Designing a nanobody against acylphosphatase

A lone tryptophan is the only aromatic residue at the target site, a patch of helix, strand and loop on an acylphosphatase from Actinomycetota. The sequence shown may be one domain of that protein. The binder is a 114-residue nanobody whose recognition loops are CDR1, CDR2 and CDR3, numbered sequentially rather than by an antibody scheme. Every structure and binding outcome here is a computational prediction, and none comes from an assay.

Target sequence: MSDSATGPAGSTTAVRLVVRGDVQGVGYRAAAGSRAQELGLVGWVRNEADGTVALHVEGPPEAVDEMVAWSRQGPSSASVEGVDEREAEPHGPSAFDVRA

Starting nanobody: QVQLVESGGGLVQAEGSLRLSCLVSGDDFDLYAAGWYRQAPGKQREFVARIRSTGVTNYADSVRGRFTISKDNSKKTLYLQMGSLQPEDTAVYYCRLVTYLGYWGQGTQVTVSS

Predicted structure:
């Protein structure tokens, strides 16, 4: 049984994530962009000066939950030590932007 | 390996209450969203309630105001307090931990008689 479960229709949630670990220069942002597109999410991902990767993720709560779970794993080339999650305000971007 | 074990189901009269528990074995229970789903005979599995690692909760409209999801991170246990039960709530209830692999429990039967 794969993804047969459904959640509340029409609702949107947004979260901010900060990913710690060996996560820059290892393809994390590109992988995050691909996963967000698979899940139908919008937002952005970027590297931070302190060595973390930040994300803003908006979409249906079920898809956001799956993205948060993915972010703690990342691509096989990354070593994620932790992800800090907080609620964010949705601001309705049209796509998921992989930033520098 | 993550295992999820639901308990607390049973037969209850309409307007009664039950509390379901889901014990999660394995690491990182507190890092992931967790939730309850249910499946009545002949129907698709449907969302009931979710709690995120931040503590934010969401409910299906059909249970809002009657059911309460909560968790105890120290006991690695997810709860569903079900009140004002109706025959339409009869279903197998499943807990889920939303990891990359999407773990599910085996389910617990709730039967609400009129």
């Amino acid at each position: 049984m794969s993804d047969s479960a459904t959640g509340p229709a029409g609702s949107t949630t947004a979260v901010r994530l900060v990913v710690r670990g060996d996560v820059q220069g290892v393809g994390y942002r590109a992988a995050a962009g691909s996963r967000a597109q698979e899940l139908g999410l919008v937002g952005w991902v970027r590297n931070e000066a302190d060595g973390t990767v930040a994300l803003h993720v908006e979409g249906p709560p079920e898809a956001v939950d799956e993205m948060v779970a993915w972010s703690r794993q990342g691509p096989s080339s990354a070593s994620v030590e932790g992800v800090d999650e907080r609620e964010a305000e949705p601001h309705g971007p049209s796509a998921f932007d992989v930033r520098a | 390996q993550v295992q999820l074990v639901e308990s607390g189901g049973g037969l209850v009269q309409a307007e009664g209450s039950l509390r379901l528990s889901c014990l999660v074995s394995g690491d990182d229970f507190d890092l992931y969203a967790a939730g309850w789903y249910r499946q009545a005979p002949g129907k698709q599995r449907e969302f009931v309630a979710r709690i995120r690692s931040t503590g934010v909760t969401n409910y299906a409209d059909s249970v809002r105001g009657r059911f309460t999801i909560s968790k105890d991170n120290s006991k690695k246990t997810l709860y569903l307090q079900m009140g004002s039960l109706q025959p339409e709530d009869t279903a197998v209830y499943y807990c889920r931990l939303v990891t990359y692999l999407g773990y599910w429990g085996q389910g617990t039967q709730v039967t609400v008689s009129s």

Each design mutates the parent sequence, meaning the best one so far. The first parent is the starting nanobody, which cannot be placed reliably on the target. Mutations are always in the binder.

1. Problem: Does mutating arginine 50 to tryptophan in CDR2, with arginine 96 to aspartate in CDR3, compromise predicted binding relative to the parent sequence? Solution: Yes, it does. Neither version has a dependable pose, so there are no contacts to compare. The pair removes two positive charges and adds a negative one, plausibly a poor match for a site rich in glutamate and aspartate.

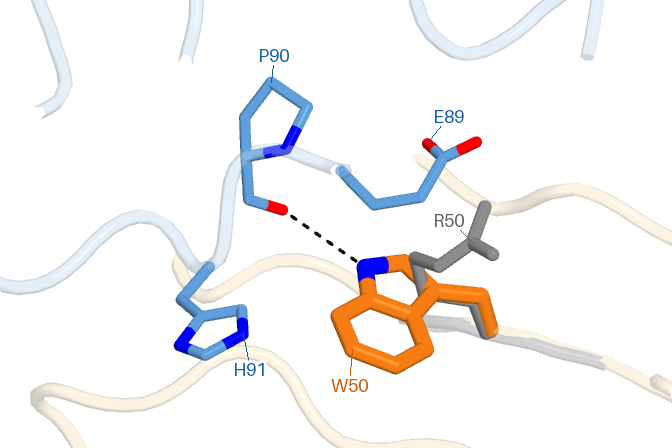
Arginine 50 to tryptophan near target Glu89, Pro90 and His91, with the old binder overlaid on the new pose; close-ups show old side chains in gray, new ones in orange and target residues in blue. These views use one predicted model apiece and draw its polar contacts as dashes; the discussion ignores those that don't recur across predictions.

2. Problem: If alanine 33 to histidine in CDR1 and arginine 96 to tryptophan in CDR3 were the only differences from the parent sequence, would binding remain the same? Solution: No, it is predicted to decrease. The placement stays uncertain. Two bulky rings arrive and a positive charge leaves, and either mutation could be responsible.

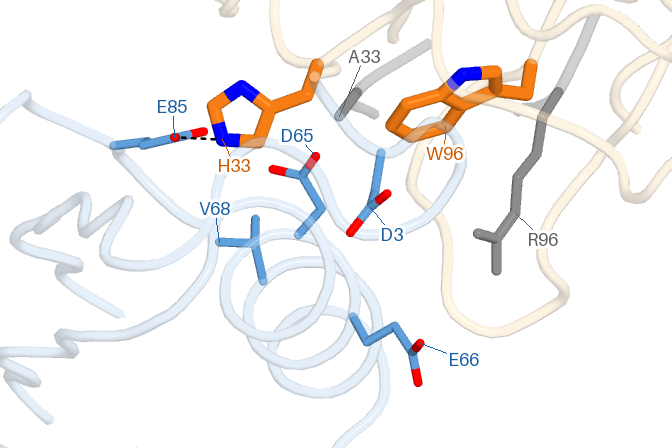
Alanine 33 to histidine and arginine 96 to tryptophan, with target Asp3, Asp65, Glu66, Val68 and Glu85.

3. Problem: Should threonine 54 to histidine, in CDR2, be avoided? Solution: Yes, predicted binding drops. A small, branched side chain with a hydroxyl gives way to a larger ring. Without a trustworthy pose, contacts cannot explain the loss.

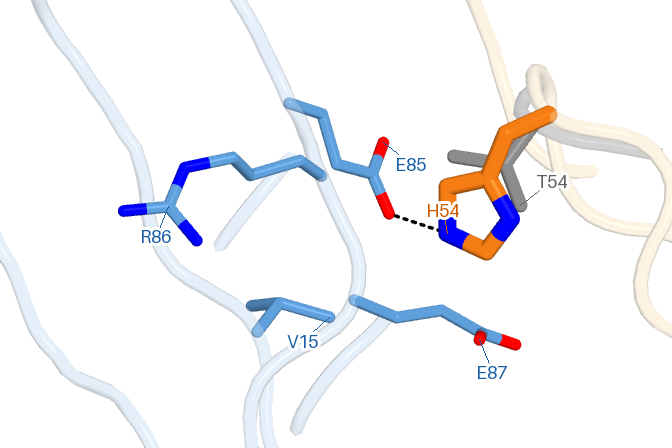
Threonine 54 to histidine, with target Val15, Glu85, Arg86 and Glu87.

4. Problem: Give a verdict on arginine 52 to isoleucine, in CDR2: tighter, looser or the same binding? Solution: Looser, by prediction. Isoleucine can form neither salt bridges nor side-chain hydrogen bonds, which may matter against an acidic surface. The binder's position is unresolved with either residue.

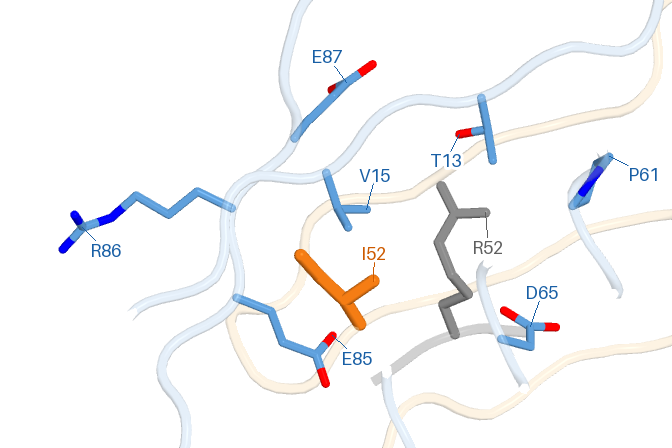
Arginine 52 to isoleucine, with target Thr13, Val15, Pro61, Asp65, Glu85, Arg86 and Glu87.

5. Problem: Does arginine 96 to tyrosine, with tyrosine 100 to serine, both in CDR3, compromise binding? Solution: Yes, the model expects it to. No reliable pose emerges. Aspartate, tryptophan and tyrosine at 96 all appear in weaker designs, suggesting that the arginine is useful, but each comes with a second mutation.

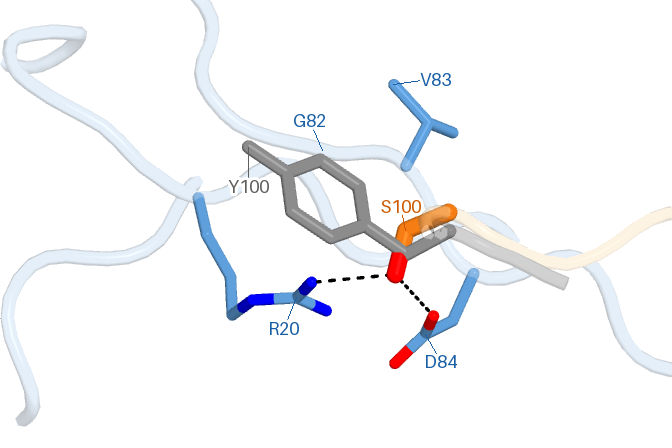
Tyrosine 100 to serine, with the old binder overlaid on the new pose and target Arg20, Gly82, Val83 and Asp84.

6. Problem: If valine 98 to tyrosine, in CDR3, were the only difference, would binding remain the same? Solution: No, computed binding decreases. Tyrosine needs much more room than valine, so crowding is conceivable, but neither complex is defined well enough to show it.

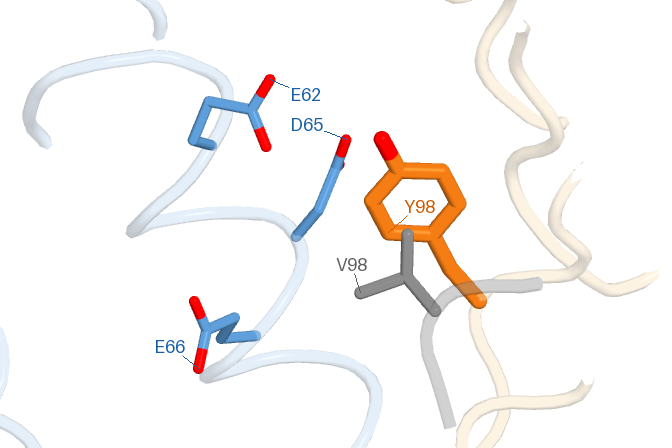
Valine 98 to tyrosine, with target Glu62, Asp65 and Glu66.

7. Problem: Should valine 56 to glutamate in CDR2, with threonine 99 to valine in CDR3, be avoided? Solution: Yes, binding is expected to drop. The first adds a charge that an acidic site may repel, and the second swaps a hydroxyl for a methyl. The pose remains uncertain, and their effects cannot be separated.

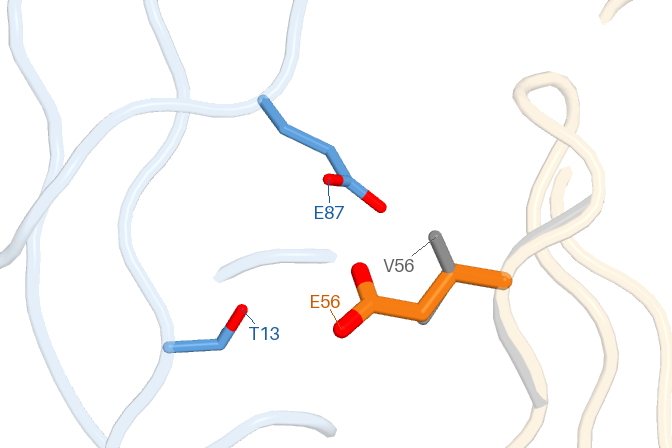
Valine 56 to glutamate, with target Thr13 and Glu87.

8. Problem: Give a verdict on leucine 31 to isoleucine in CDR1, with asparagine 58 to glutamate in CDR2: tighter, looser or the same? Solution: Predicted binding is looser. One mutation moves a hydrophobic branch closer to the backbone, and the other adds negative charge. With no settled placement, the cause stays open.

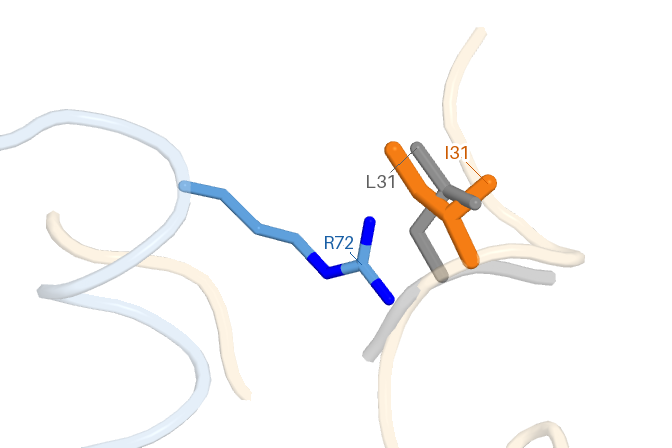
Leucine 31 to isoleucine, with target Arg72.

9. Problem: Does glycine 102 to serine, in CDR3, compromise binding? Solution: No, it is a predicted improvement. The binder now takes a defined pose, although Ser102 makes no consistent contact with the target. Serine allows fewer backbone conformations than glycine, so it may help by steadying the loop. This design becomes the parent sequence.

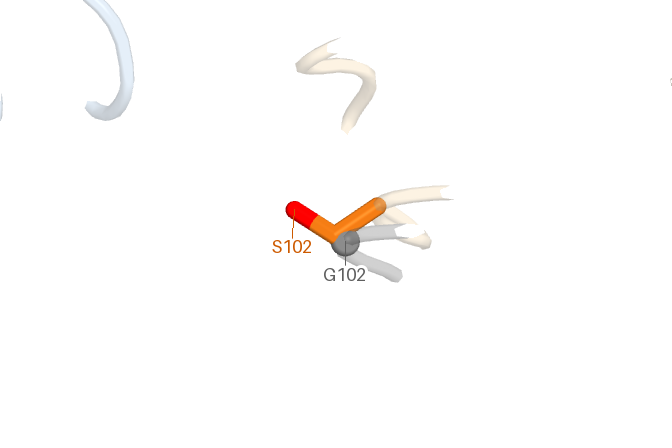
Glycine 102 to serine, with no target residue near enough to draw.

10. Problem: If threonine 54 to lysine, in CDR2, were the only difference from the new parent sequence, would binding remain the same? Solution: No, it would decrease in the model. Thr54 rests against the target's strand residues Glu85 and Glu87 and hydrogen-bonds to Glu87. Lysine only grazes Glu85. Given the histidine result too, a compact fit seems to matter more here than a complementary charge.

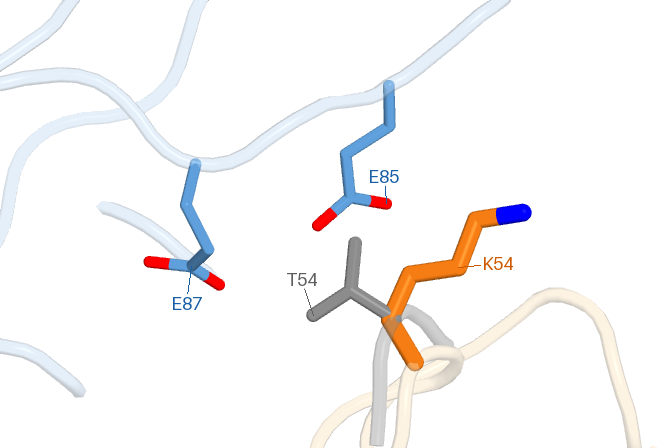
Threonine 54 to lysine, with target Glu85 and Glu87.

11. Problem: Should serine 53 to alanine, in CDR2, be avoided? Solution: On its own, yes, since predicted binding drops. Ser53 hydrogen-bonds to the target's Glu85, whereas alanine has no hydroxyl and just brushes it. The binder's Arg52 also loses its packing against Glu85. The looser hold on this glutamate probably accounts for the cost.

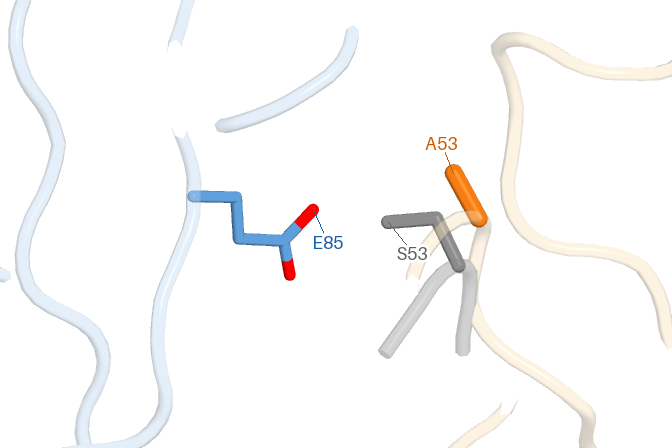
Serine 53 to alanine, with target Glu85.

12. Problem: Give a verdict on tyrosine 100 to glutamate, in CDR3: tighter, looser or the same? Solution: Looser, as computed. Tyr100 lies against the target's Gln73. Glutamate keeps that contact, adds packing with the target's Trp70 and hydrogen-bonds to its backbone, so the contacts do not explain the decline. Losing the ring, or bringing negative charge to an acidic helix, may outweigh the additions.

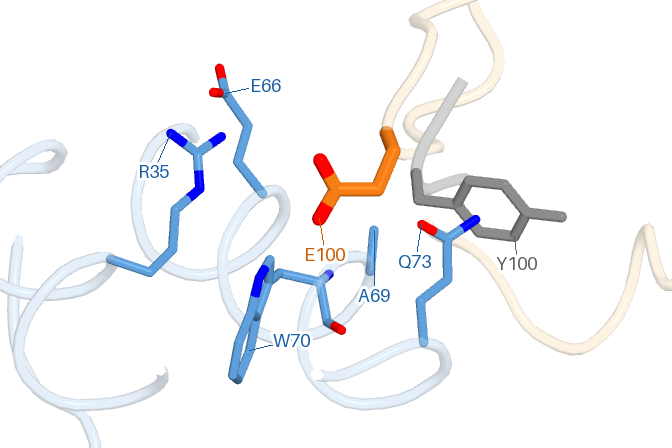
Tyrosine 100 to glutamate, with target Arg35, Glu66, Ala69, Trp70 and Gln73.

13. Problem: Does serine 53 to alanine in CDR2, with leucine 101 to proline in CDR3, compromise binding? Solution: No, it is a large predicted improvement. Ala53 again gives up the hydrogen bond to the target's Glu85, and neither leucine nor proline at 101 touches the target consistently. The neighboring Tyr100, however, gains contacts with the target's Arg35 and Ala69. Because the alanine alone is unfavorable in this same parent, the gain points to proline, which may stiffen the loop and present the tyrosine better. Both mutations enter the parent sequence.

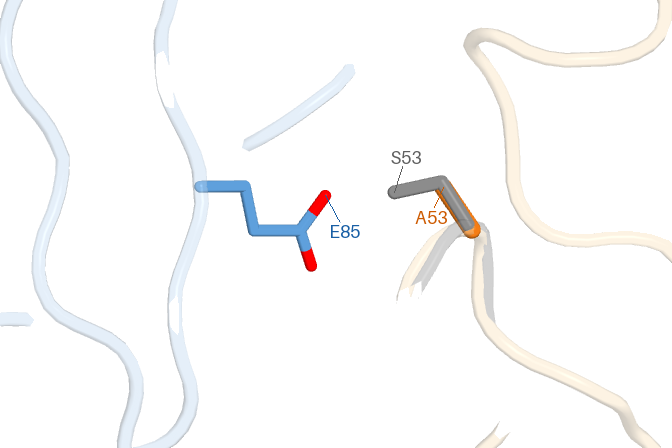
Serine 53 to alanine, with target Glu85.

14. Problem: If tyrosine 100 to histidine, in CDR3, were the only difference, would binding remain the same? Solution: Yes, it is predicted to stay about the same. Tyr100 now meets the target's Arg35, Ala69, Trp70 and Gln73, while histidine retains only Ala69 and Trp70. A largely uncharged ring against those two may be enough. The parent sequence keeps tyrosine.

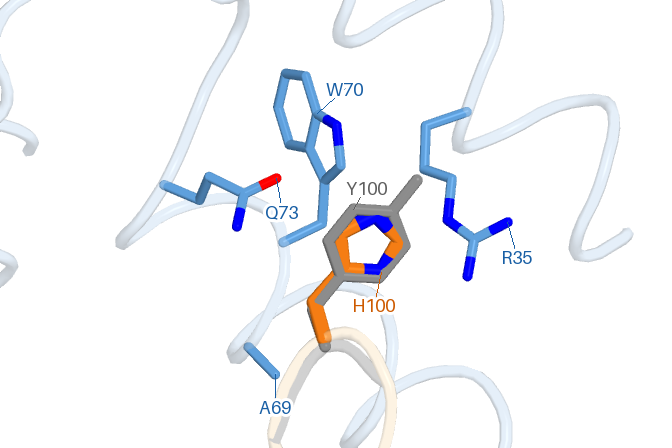
Tyrosine 100 to histidine, with target Arg35, Ala69, Trp70 and Gln73.

15. Problem: Should threonine 54 to serine in CDR2, with serine 102 to alanine in CDR3, be avoided? Solution: Yes, predicted binding drops sharply. Ser54 keeps a hydroxyl, yet loses threonine's hydrogen bond and packing at the target's Glu85 and Glu87, leaving only a faint touch on Glu87. Threonine's methyl may help orient that hydroxyl. Position 102 has no lasting target contact either way, but it has mattered before and could share the blame.

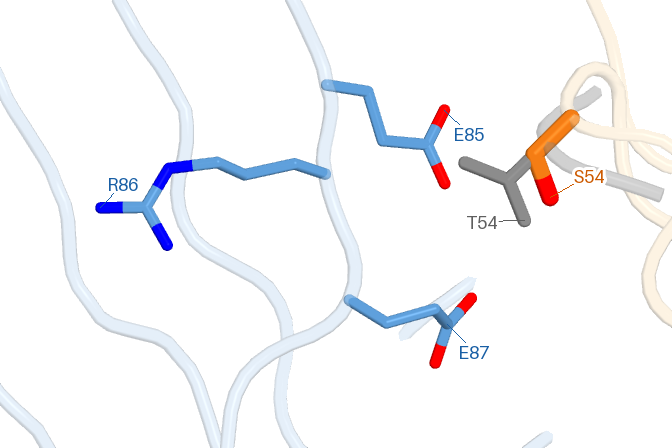
Threonine 54 to serine, with target Glu85, Arg86 and Glu87.

16. Problem: Give a verdict on aspartate 30 to glutamate with alanine 34 to serine, both in CDR1: tighter, looser or the same? Solution: Tighter, by prediction. Neither position makes a stable target contact before or after, so contacts offer no explanation. A longer acidic side chain or a new hydroxyl might adjust the loop between them. Both mutations are carried into the parent sequence.

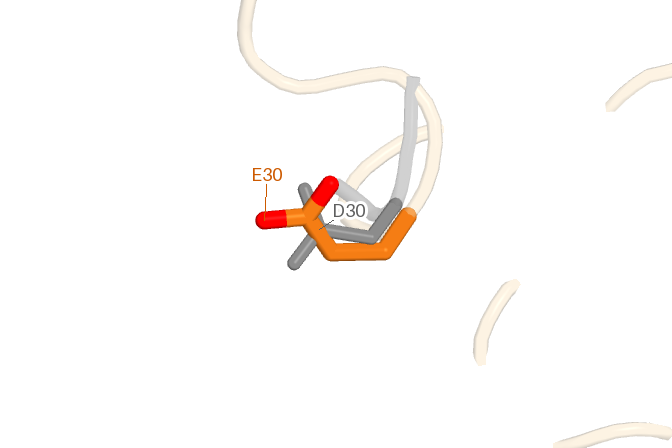
Aspartate 30 to glutamate, with no target residue near enough to draw.

17. Problem: Does leucine 31 to aspartate in CDR1, with threonine 99 to leucine in CDR3, compromise binding? Solution: Yes, the predicted loss is large. In the parent sequence, Leu31 leans on the target's Arg72, and Thr99 lightly touches its Ala69. The mutant can no longer be placed reliably. Aspartate might seem a natural partner for arginine, but it sacrifices leucine's nonpolar surface. The bulkier Leu99 could equally be disturbing CDR3.

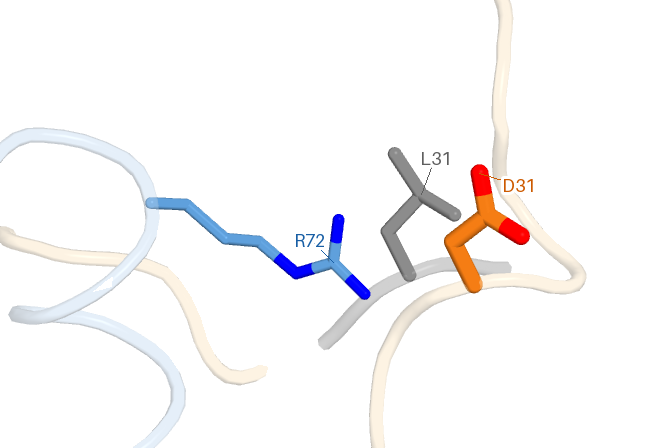
Leucine 31 to aspartate, with target Arg72.

18. Problem: If leucine 31 to phenylalanine in CDR1 and alanine 53 to proline in CDR2 were the only differences, would binding remain the same? Solution: No, it is expected to decrease. Phe31 still sits against the target's Arg72, and Pro53, like alanine, only skims Glu85. The binder's Arg52, though, loses contact with the target's Val15. Proline may displace its neighbor, but neither mutation is tested alone.

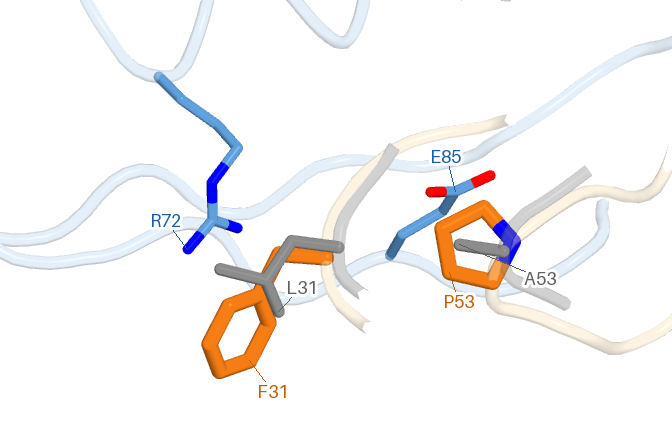
Leucine 31 to phenylalanine and alanine 53 to proline, with target Arg72 and Glu85.

The best overall is design 16, which has a confidently modelled interface and is predicted to bind far better than the starting nanobody. It carries aspartate 30 to glutamate, alanine 34 to serine, serine 53 to alanine, leucine 101 to proline and glycine 102 to serine.

Final nanobody: QVQLVESGGGLVQAEGSLRLSCLVSGDDFELYASGWYRQAPGKQREFVARIRATGVTNYADSVRGRFTISKDNSKKTLYLQMGSLQPEDTAVYYCRLVTYPSYWGQGTQVTVSS

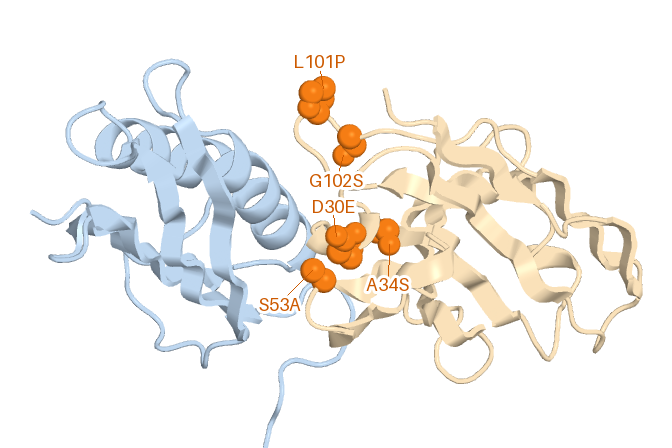
The whole final complex, with the target in pale blue, the binder in pale orange and side chains that differ from the start as orange spheres.

Against this target, the predictions favor arginines facing the acidic residues. The binder's Arg50 forms salt bridges with Glu62 and Asp65, Arg96 with Glu62 and Glu66, and Arg52 with Asp65 and Glu87. Arg52 also hydrogen-bonds to the target's Thr13 and lies against Val15 and Glu85. Every design that replaces one of these arginines fares worse, though only Arg52 is tested alone, and all those tests lack a reliable pose.

Around these charges, the models favor compact side chains. The binder's Thr54 fits against Glu85 and Glu87, Val56 against Glu87, Asn58 against Pro61, Ala33 against Asp65, and Val98 against Asp65 and Glu66. Farther along the target's helix, nonpolar and aromatic surfaces take over: the binder's Leu31 meets Arg72, Tyr32 meets Ala69 and Arg72, and a ring at 100, tyrosine or histidine, covers Ala69 and Trp70.

The predictions argue against removing the arginines, replacing Thr54, putting tyrosine at 98 or putting glutamate at 100. Added negative charge at 31, 56 or 58 is also suspect, although each is seen only in a paired mutation. Finally, they favor Pro101, Ser102 and the Glu30 and Ser34 pair. None of these touches the target consistently, so they probably help by shaping the loops that do.